# Designing a nanobody against excinuclease ABC subunit C

The target, excinuclease ABC subunit C from Cytophagales (possibly a single domain): MPYSVYILFSPSLKKFYKGHTSDIEKRMQYHNGGHEDFTRKGIPWTLCWHTTKATKGEAMKLEMKLKNLTNKRLIDLMLKYHEDLTTEGQEIISGLMTSWPA

The starting nanobody (both chains are numbered sequentially): EVQLVESGGGLVQAGGSLGLSCSASGLTFGNSLMGWYRQAPGKQREFVARILGGGFTKYADTVKGRFTISRDNAKNTVYLQMNSLKPEDTAVYYCSSISISSPEYWGQGTLVTVSS

The two are predicted to dock like this:
């Protein structure tokens, strides 16, 4: 059973959130339903980027890597693997790149 | 050293078409947000179009449906195809490159003159 590794963005907080799940659609509903204390303040969260891994171990390894990246390096990773960007993710990243504080 | 070199500018009659290109060097092209801006005499530089490495595009309202931005990542080149040109499109057109980790870079500009 494949696992999704994902990156969300909150426009209000201007923050990314990284996770893994066996069901990305349910996980998005969980976050945007306010059921996770850590993400509740940033609702609504937009799915920016996601990929699949064959095993939970591979997914957890990638998630840990994403959590250790600075925001700038995370954006560079998403641009490198642009096939995994959602349409909404591309729009968000394009906007951030043109308005990023110096 | 980052270099952006525009070409393809010239004189064209209203209603005509013109293709611009911009060759980029000294940067990680695939991760760069490439764009076109223009500056008409006596006016501020304004956004025209931009494109991500994966092909997502955005256009200024004044050029939507007439201009098309594209890129060839293998050639490190970004293009602006301009159709249905109007005299108000007369401007110096600048190529730009933005990455998240470095300042914005600009080309020298190429003049486009659209005559009545």
């Amino acid at each position: 059973m494949p696992y999704s590794v994902y990156i969300l963005f909150s426009p209000s907080l201007k923050k990314f959130y990284k996770g893994h799940t066996s069901d990305i659609e349910k996980r998005m509903q969980y976050h945007n339903g306010g059921h996770e204390d850590f993400t509740r303040k940033g609702i609504p969260w937009t799915l920016c980027w996601h990929t699949t891994k064959a095993t939970k171990g591979e997914a957890m390894k990638l998630e840990m890597k994403l959590k250790n990246l600075t925001n700038k390096r995370l954006i560079d990773l998403m641009l490198k693997y642009h096939e995994d960007l959602t349409t909404e993710g591309q729009e968000i990243i394009s906007g951030l790149m043109t308005s990023w504080p110096a | 050293e980052v270099q952006l070199v525009e070409s393809g500018g010239g004189l064209v009659q209203a209603g005509g078409s013109l293709g611009l290109s911009c060759s980029a060097s000294g940067l990680t092209f695939g991760n760069s947000l490439m764009g076109w801006y223009r500056q008409a005499p006596g006016k501020q530089r304004e956004f025209v179009a931009r494109i991500l490495g994966g092909g997502f595009t955005k256009y200024a309202d004044t050029v939507k449906g007439r201009f098309t931005i594209s890129r060839d990542n293998a050639k490190n080149t970004v293009y602006l195809q301009m159709n249905s040109l109007k005299p108000e499109d007369t401007a110096v057109y600048y190529c730009s490159s933005i990455s998240i980790s470095s300042p914005e870079y600009w080309g020298q500009g190429t003049l486009v003159t659209v005559s009545s």

All structures and binding effects described here are computed, not measured.

Round 1. Would a binder with glutamine in place of Phe56 and arginine in place of Lys58 be a stronger or a weaker candidate? Result: Much weaker, the prediction suggests. The binder's Phe56 rests against target Gln90 and Glu91, while its Lys58 has no steady partner. The variant cannot be placed reliably on the target, perhaps because it lacks the ring.

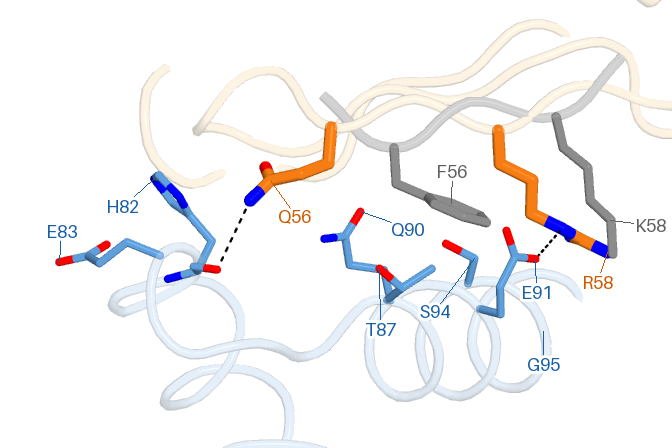
Glutamine in place of Phe56 and arginine in place of Lys58 near target Gln90 and Glu91, with old side chains gray, new ones orange and target residues blue. The close-ups each come from a single predicted structure, whose polar contacts are dashed; only those that persist from model to model count as bonds in the text.

Round 2. Does predicted binding rise with valine in place of Gly53 and serine in place of Gly54? Result: Yes, it rises, and both mutations are kept. The glycines only graze the target. Both new side chains lean on target His82, and the serine also meets target Gln90 and hydrogen-bonds to it. Filling this space seems to outweigh a lost contact between binder Asn31 and target Leu79.

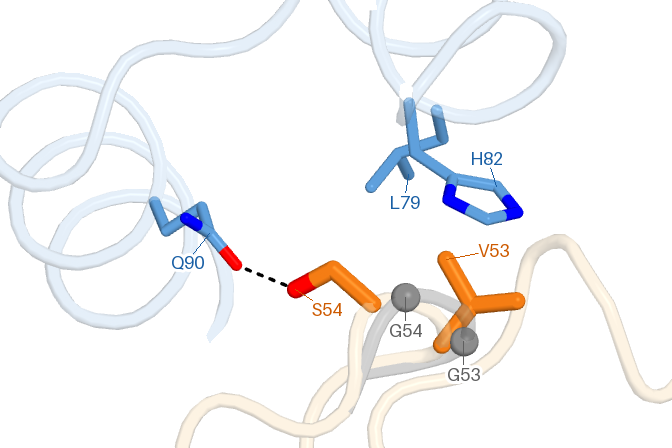
Valine in place of Gly53 and serine in place of Gly54, near target Leu79, His82 and Gln90.

Round 3. Is a variant with valine in place of Ser54 and arginine in place of Ser101 expected to keep, gain or lose binding? Result: Likely to lose binding. Valine has no hydroxyl and gives up the contacts with target His82 and Gln90. Arginine turns a hydrogen bond with target Asp76 into a salt bridge, but nearby target Arg73 may repel it.

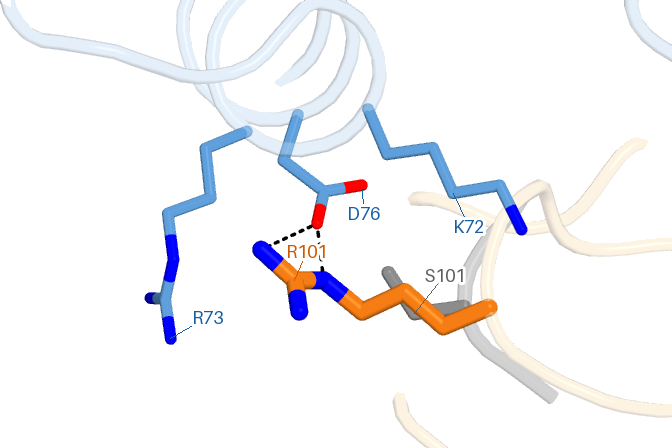
Arginine in place of Ser101, near target Lys72, Arg73 and Asp76.

Round 4. True or false: isoleucine in place of Phe56 and alanine in place of Ile100 would outperform the best design so far? Result: False, it is predicted to underperform badly. Binder position 56 keeps target Gln90 but loses Glu91 and Ser94. The short alanine reaches target Lys72 and Ile75 but no longer Met97 or Trp100. Both losses of packing may contribute.

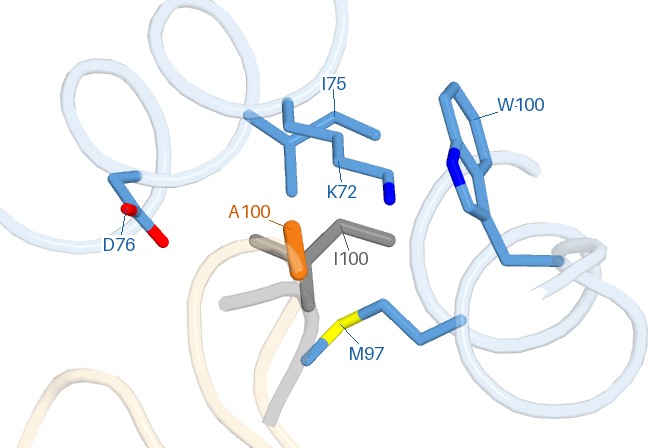
Alanine in place of Ile100, near target Lys72, Ile75, Met97 and Trp100.

Round 5. What happens when the binder carries leucine in place of Asn31 and leucine in place of Ile98? Result: Predicted binding improves, and both mutations carry forward. Binder Leu31 settles against target Asp76 and Leu79, which asparagine only brushed, and binder Val53 now reaches Leu79 too. Binder position 98 shifts from target Met97 to Thr98. Better nonpolar cover for target Leu79 is one plausible reason.

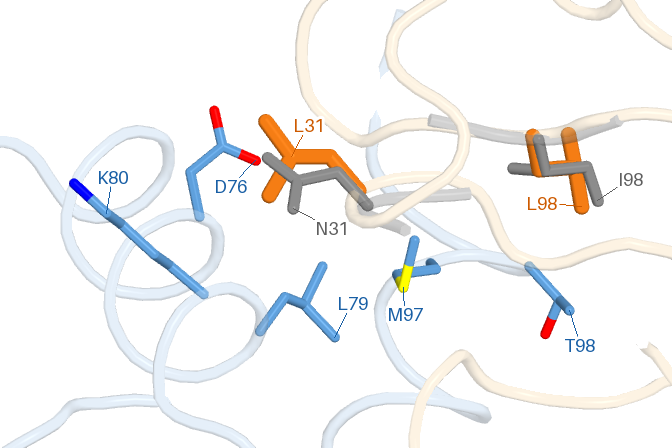
Leucines in place of Asn31 and Ile98, near target Asp76, Leu79, Met97 and Thr98.

Round 6. Should we expect leucine in place of Ser32 and tryptophan in place of Leu52 to leave binding intact, or change it? Result: Expect a large change for the worse. No convincing bound arrangement emerges. Binder Ser32 is marginal, but binder Leu52 fits against target Leu79 and Gln90, where tryptophan may be too bulky.

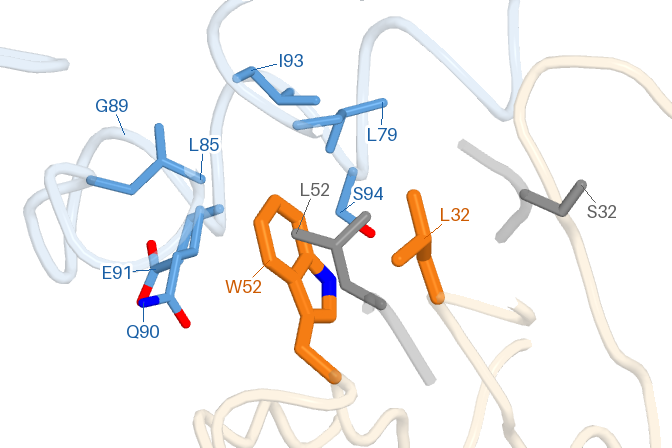
Leucine in place of Ser32 and tryptophan in place of Leu52, with target Leu79, Gln90 and Ile93.

Round 7. Would glutamine in place of Val53 and lysine in place of Ser101 make a stronger or a weaker candidate? Result: Far weaker, by prediction. The variant's placement is uncertain. Glutamine puts a polar group where valine covered target Leu79 and His82, and lysine may bring like charge toward target Lys72.

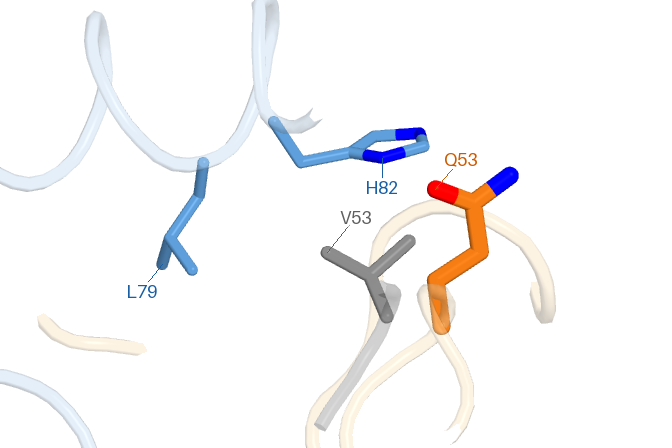
Glutamine in place of Val53, near target Leu79 and His82.

Round 8. Does computed binding rise with histidine in place of Leu31 and glutamine in place of Leu33? Result: No, it falls sharply. Binder Leu31 lies against target Asp76 and Leu79, and binder Leu33 against target Met97. Making both more polar probably spoils this packing, though there is no dependable complex to inspect.

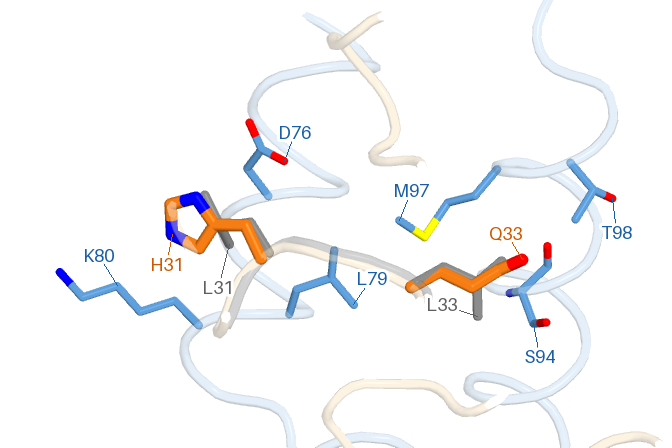
Histidine in place of Leu31 and glutamine in place of Leu33, overlaid on the earlier pose near target Leu79 and Met97.

Round 9. With phenylalanine in place of Leu31 and asparagine in place of Phe56, is the nanobody expected to keep, gain or lose binding? Result: Likely to lose a great deal. It finds no clear position on the target. A ring might crowd target Asp76 and Leu79, while asparagine offers target Gln90, Glu91 and Ser94 less surface.

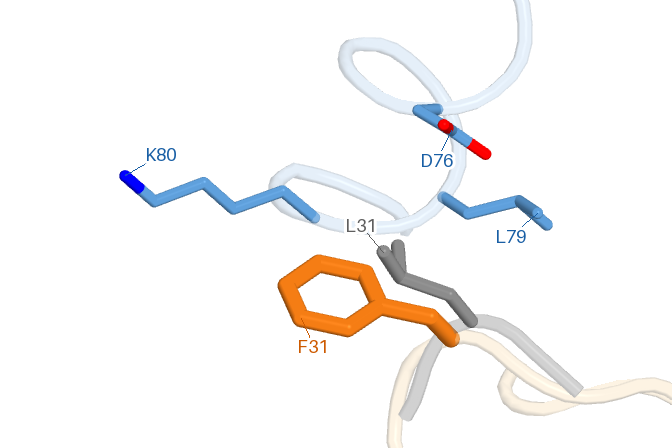
Phenylalanine in place of Leu31, overlaid on the earlier pose near target Asp76, Leu79 and Lys80.

Round 10. True or false: valine in place of Leu33 and asparagine in place of Phe56 would beat the best design so far? Result: False, it is predicted to fall far behind. The docking is again unresolved. Sharing a mutation with round 9 casts suspicion on the asparagine, but valine may also fall short of target Met97.

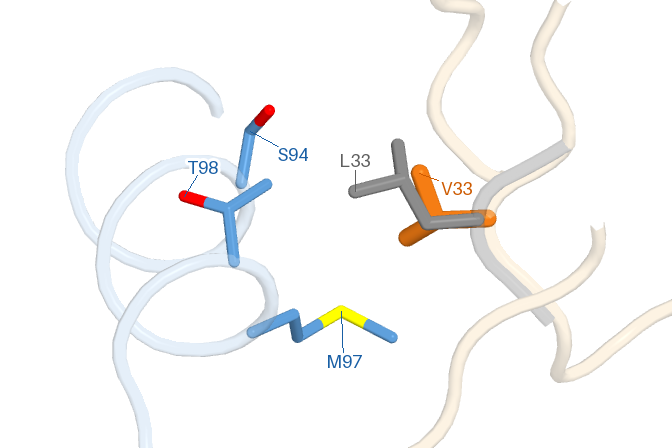
Valine in place of Leu33, overlaid on the earlier pose near target Ser94, Met97 and Thr98.

Round 11. What happens with methionine in place of Val53 and glutamate in place of Ile100? Result: Modelled binding deteriorates severely. No trustworthy complex appears. Binder Ile100 nestles among target Lys72, Ile75, Met97 and Trp100, a largely nonpolar patch where burying a charge is probably costly. Methionine may also fit poorly beside target His82.

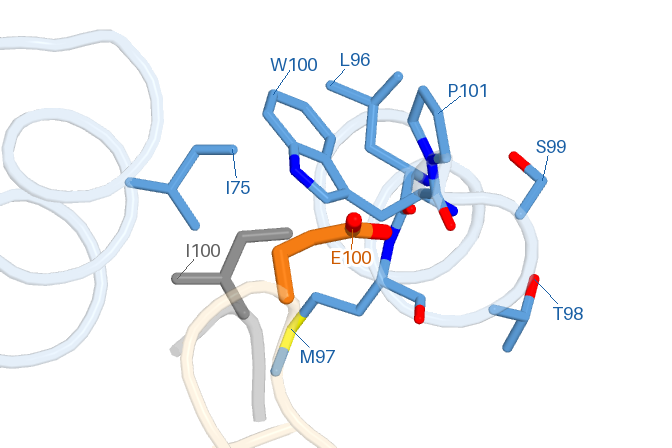
Glutamate in place of Ile100, overlaid on the earlier pose near target Ile75, Met97 and Trp100.

Round 12. Should lysine in place of Leu98 and valine in place of Ile100 leave binding intact, or change it? Result: The predicted change is for the better, and both mutations stay. Lysine trades target Thr98 for Met97 and hydrogen-bonds to the backbone of target Trp100. Valine loses target Met97 but retains Lys72, Ile75 and Trp100, adding a backbone hydrogen bond with that tryptophan. The new bonds may explain the gain.

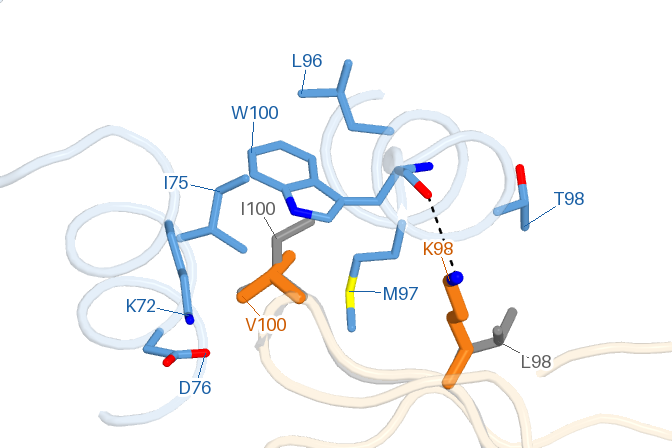
Lysine in place of Leu98 and valine in place of Ile100, near target Ile75, Met97 and Trp100.

Round 13. Would glycine in place of Val53 and isoleucine in place of Val100 give a stronger or a weaker candidate? Result: Weaker, the prediction suggests. Glycine abandons the packing against target Leu79 and His82. Isoleucine regains target Met97 but loses the backbone hydrogen bond with target Trp100. New contacts from binder Leu52 to target Ile93 and Ser94 apparently do not compensate.

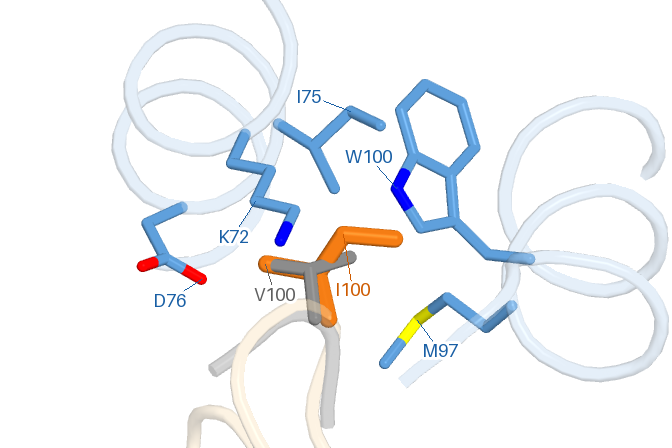
Isoleucine in place of Val100, near target Ile75, Met97 and Trp100.

Round 14. Does predicted binding rise with tyrosine in place of Phe56 and phenylalanine in place of Lys98? Result: No, it falls steeply. Tyrosine loses contact with target Ser94, as does binder Arg50. Phenylalanine covers target Met97 and Thr98, but binder positions 98 and 100 no longer hydrogen-bond to target Trp100. Added packing seems a poor exchange for those bonds.

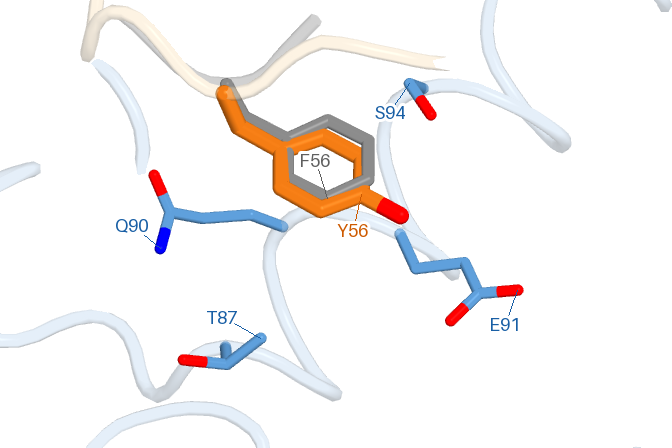
Tyrosine in place of Phe56, near target Gln90, Glu91 and Ser94.

Round 15. Is a binder with lysine in place of Leu31 and tyrosine in place of Val53 expected to keep, gain or lose binding? Result: Likely to lose binding. Lysine holds target Leu79 but loses Asp76, despite their opposite charges. Tyrosine keeps valine's partners. Elsewhere, binder Val100 parts from target Trp100 and binder Ser54 packs less against target Gln90, suggesting a shifted fit.

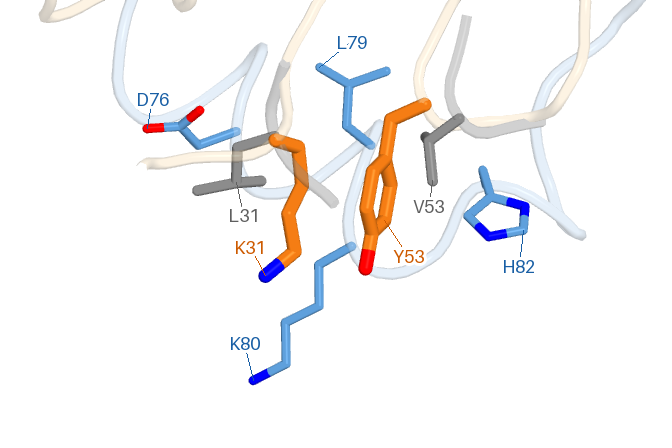
Lysine in place of Leu31 and tyrosine in place of Val53, near target Asp76, Leu79 and His82.

Round 16. True or false: tyrosine in place of Phe56 and valine in place of Ser101 would outperform the best design so far? Result: False, it is predicted to do far worse. Its bound position is too uncertain to read. Binder Ser101 only skims target Lys72 and Asp76, so tyrosine, shared with round 14, is the likelier cause.

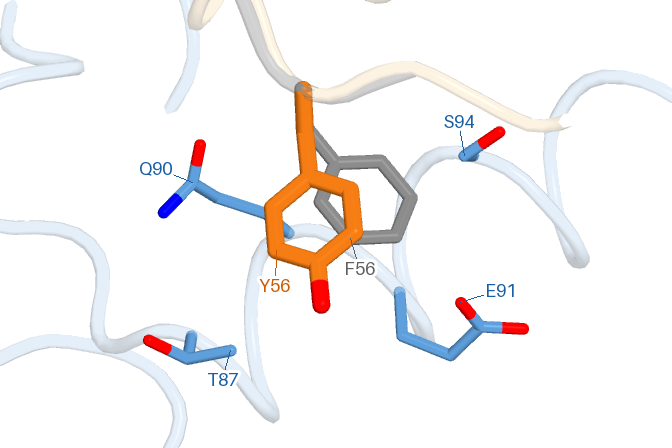
Tyrosine in place of Phe56, overlaid on the earlier pose near target Gln90, Glu91 and Ser94.

Round 17. What happens when the binder carries tyrosine in place of Ser32 and asparagine in place of Lys58? Result: Computed binding deteriorates. Tyrosine, like serine, hardly reaches target Met97. Asparagine gains a hydrogen bond to target Ser94 while binder Arg50 loses its own. This swap does not clearly explain the decline.

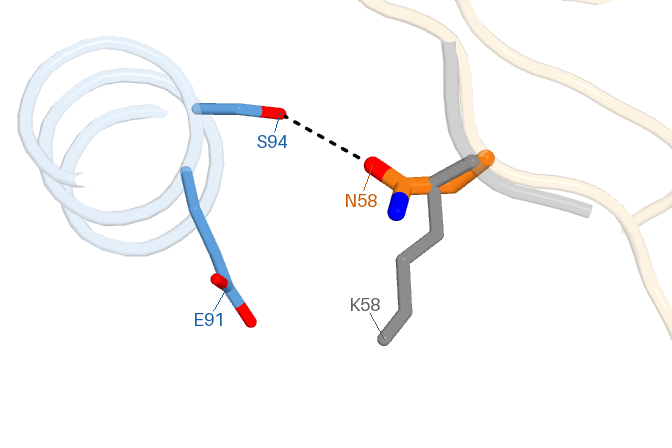
Asparagine in place of Lys58, near target Glu91 and Ser94.

Round 18. Should we expect threonine in place of Arg50 and leucine in place of Phe56 to leave binding intact, or change it? Result: Expect it roughly intact, so the best design so far stands. Threonine gives up target Ser94 and Thr98, while leucine still covers target Gln90 and Glu91. Binder Lys98 moves its hydrogen bond from the backbone of target Trp100 to that of Thr98. Arginine's contacts seem dispensable in this pairing.

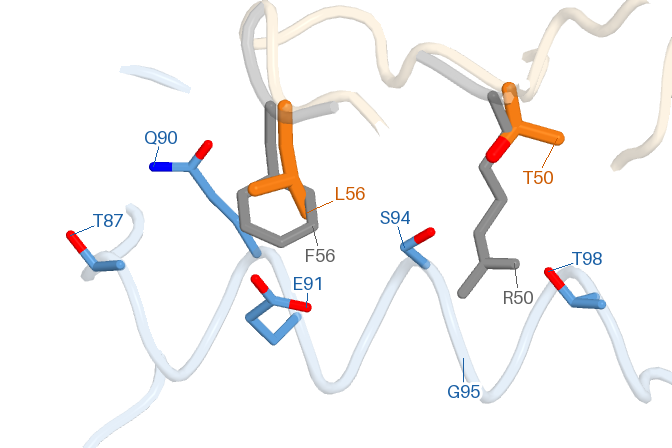
Threonine in place of Arg50 and leucine in place of Phe56, near target Gln90, Glu91, Ser94 and Thr98.

Round 19. Would asparagine in place of Gly30 and leucine in place of Val53 make a stronger or a weaker candidate? Result: Much weaker, by prediction. Asparagine finds no steady partner, and leucine keeps target His82 but loses Leu79. Binder Leu31, Leu52 and Ser54 lose packing against target Asp76, Leu79 and Gln90, respectively. Extra bulk or the loss of a flexible glycine may displace the loops.

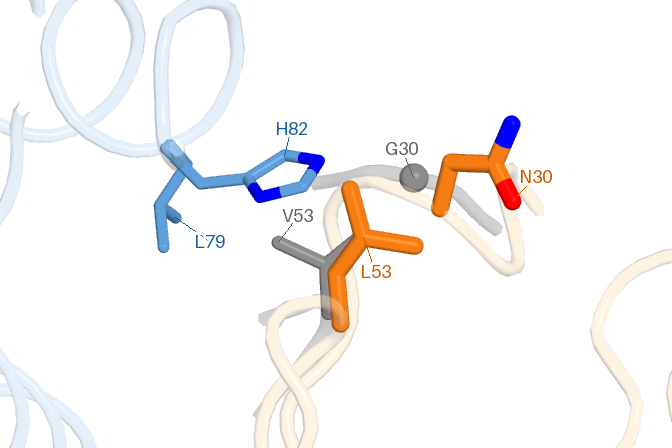
Asparagine in place of Gly30 and leucine in place of Val53, near target Leu79 and His82.

The best design overall combines rounds 2, 5 and 12, has a confidently modelled interface, and is predicted to bind far better than the start: EVQLVESGGGLVQAGGSLGLSCSASGLTFGLSLMGWYRQAPGKQREFVARILVSGFTKYADTVKGRFTISRDNAKNTVYLQMNSLKPEDTAVYYCSSKSVSSPEYWGQGTLVTVSS

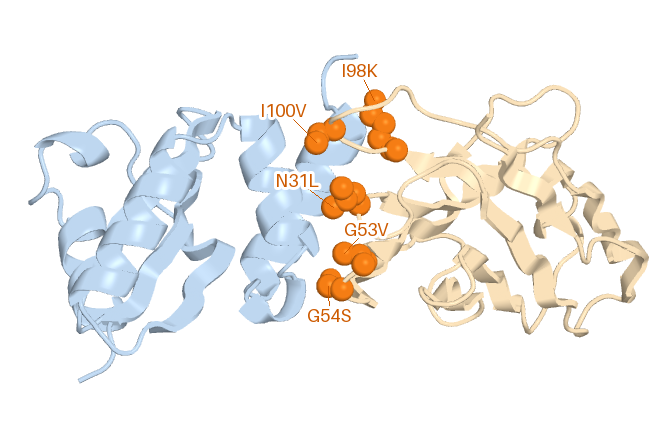
The final complex, with the target pale blue, the binder pale orange and side chains that differ from the start as orange spheres.

What does this target want from a binder? Since mutations come in pairs, preferences at single positions are inferences. The predictions favor moderately sized nonpolar side chains: binder Leu31, Leu52 and Val53 around target Leu79, and binder Leu33 on target Met97. They also favor hydrogen bonds alongside packing, from binder Ser54 to target Gln90 and from binder Lys98 and the Val100 backbone to target Trp100. Against target Gln90 and Glu91, binder position 56 suits phenylalanine, with leucine tolerated alongside binder Thr50.

The predictions disfavor designs with isoleucine, tyrosine or an amide at binder position 56, alanine or glutamate at 100, larger or charged replacements at 31 and 52, or any tested departure from valine at 53. Positive charge at binder position 101, near target Lys72 and Arg73, also appears only in designs predicted to be weaker.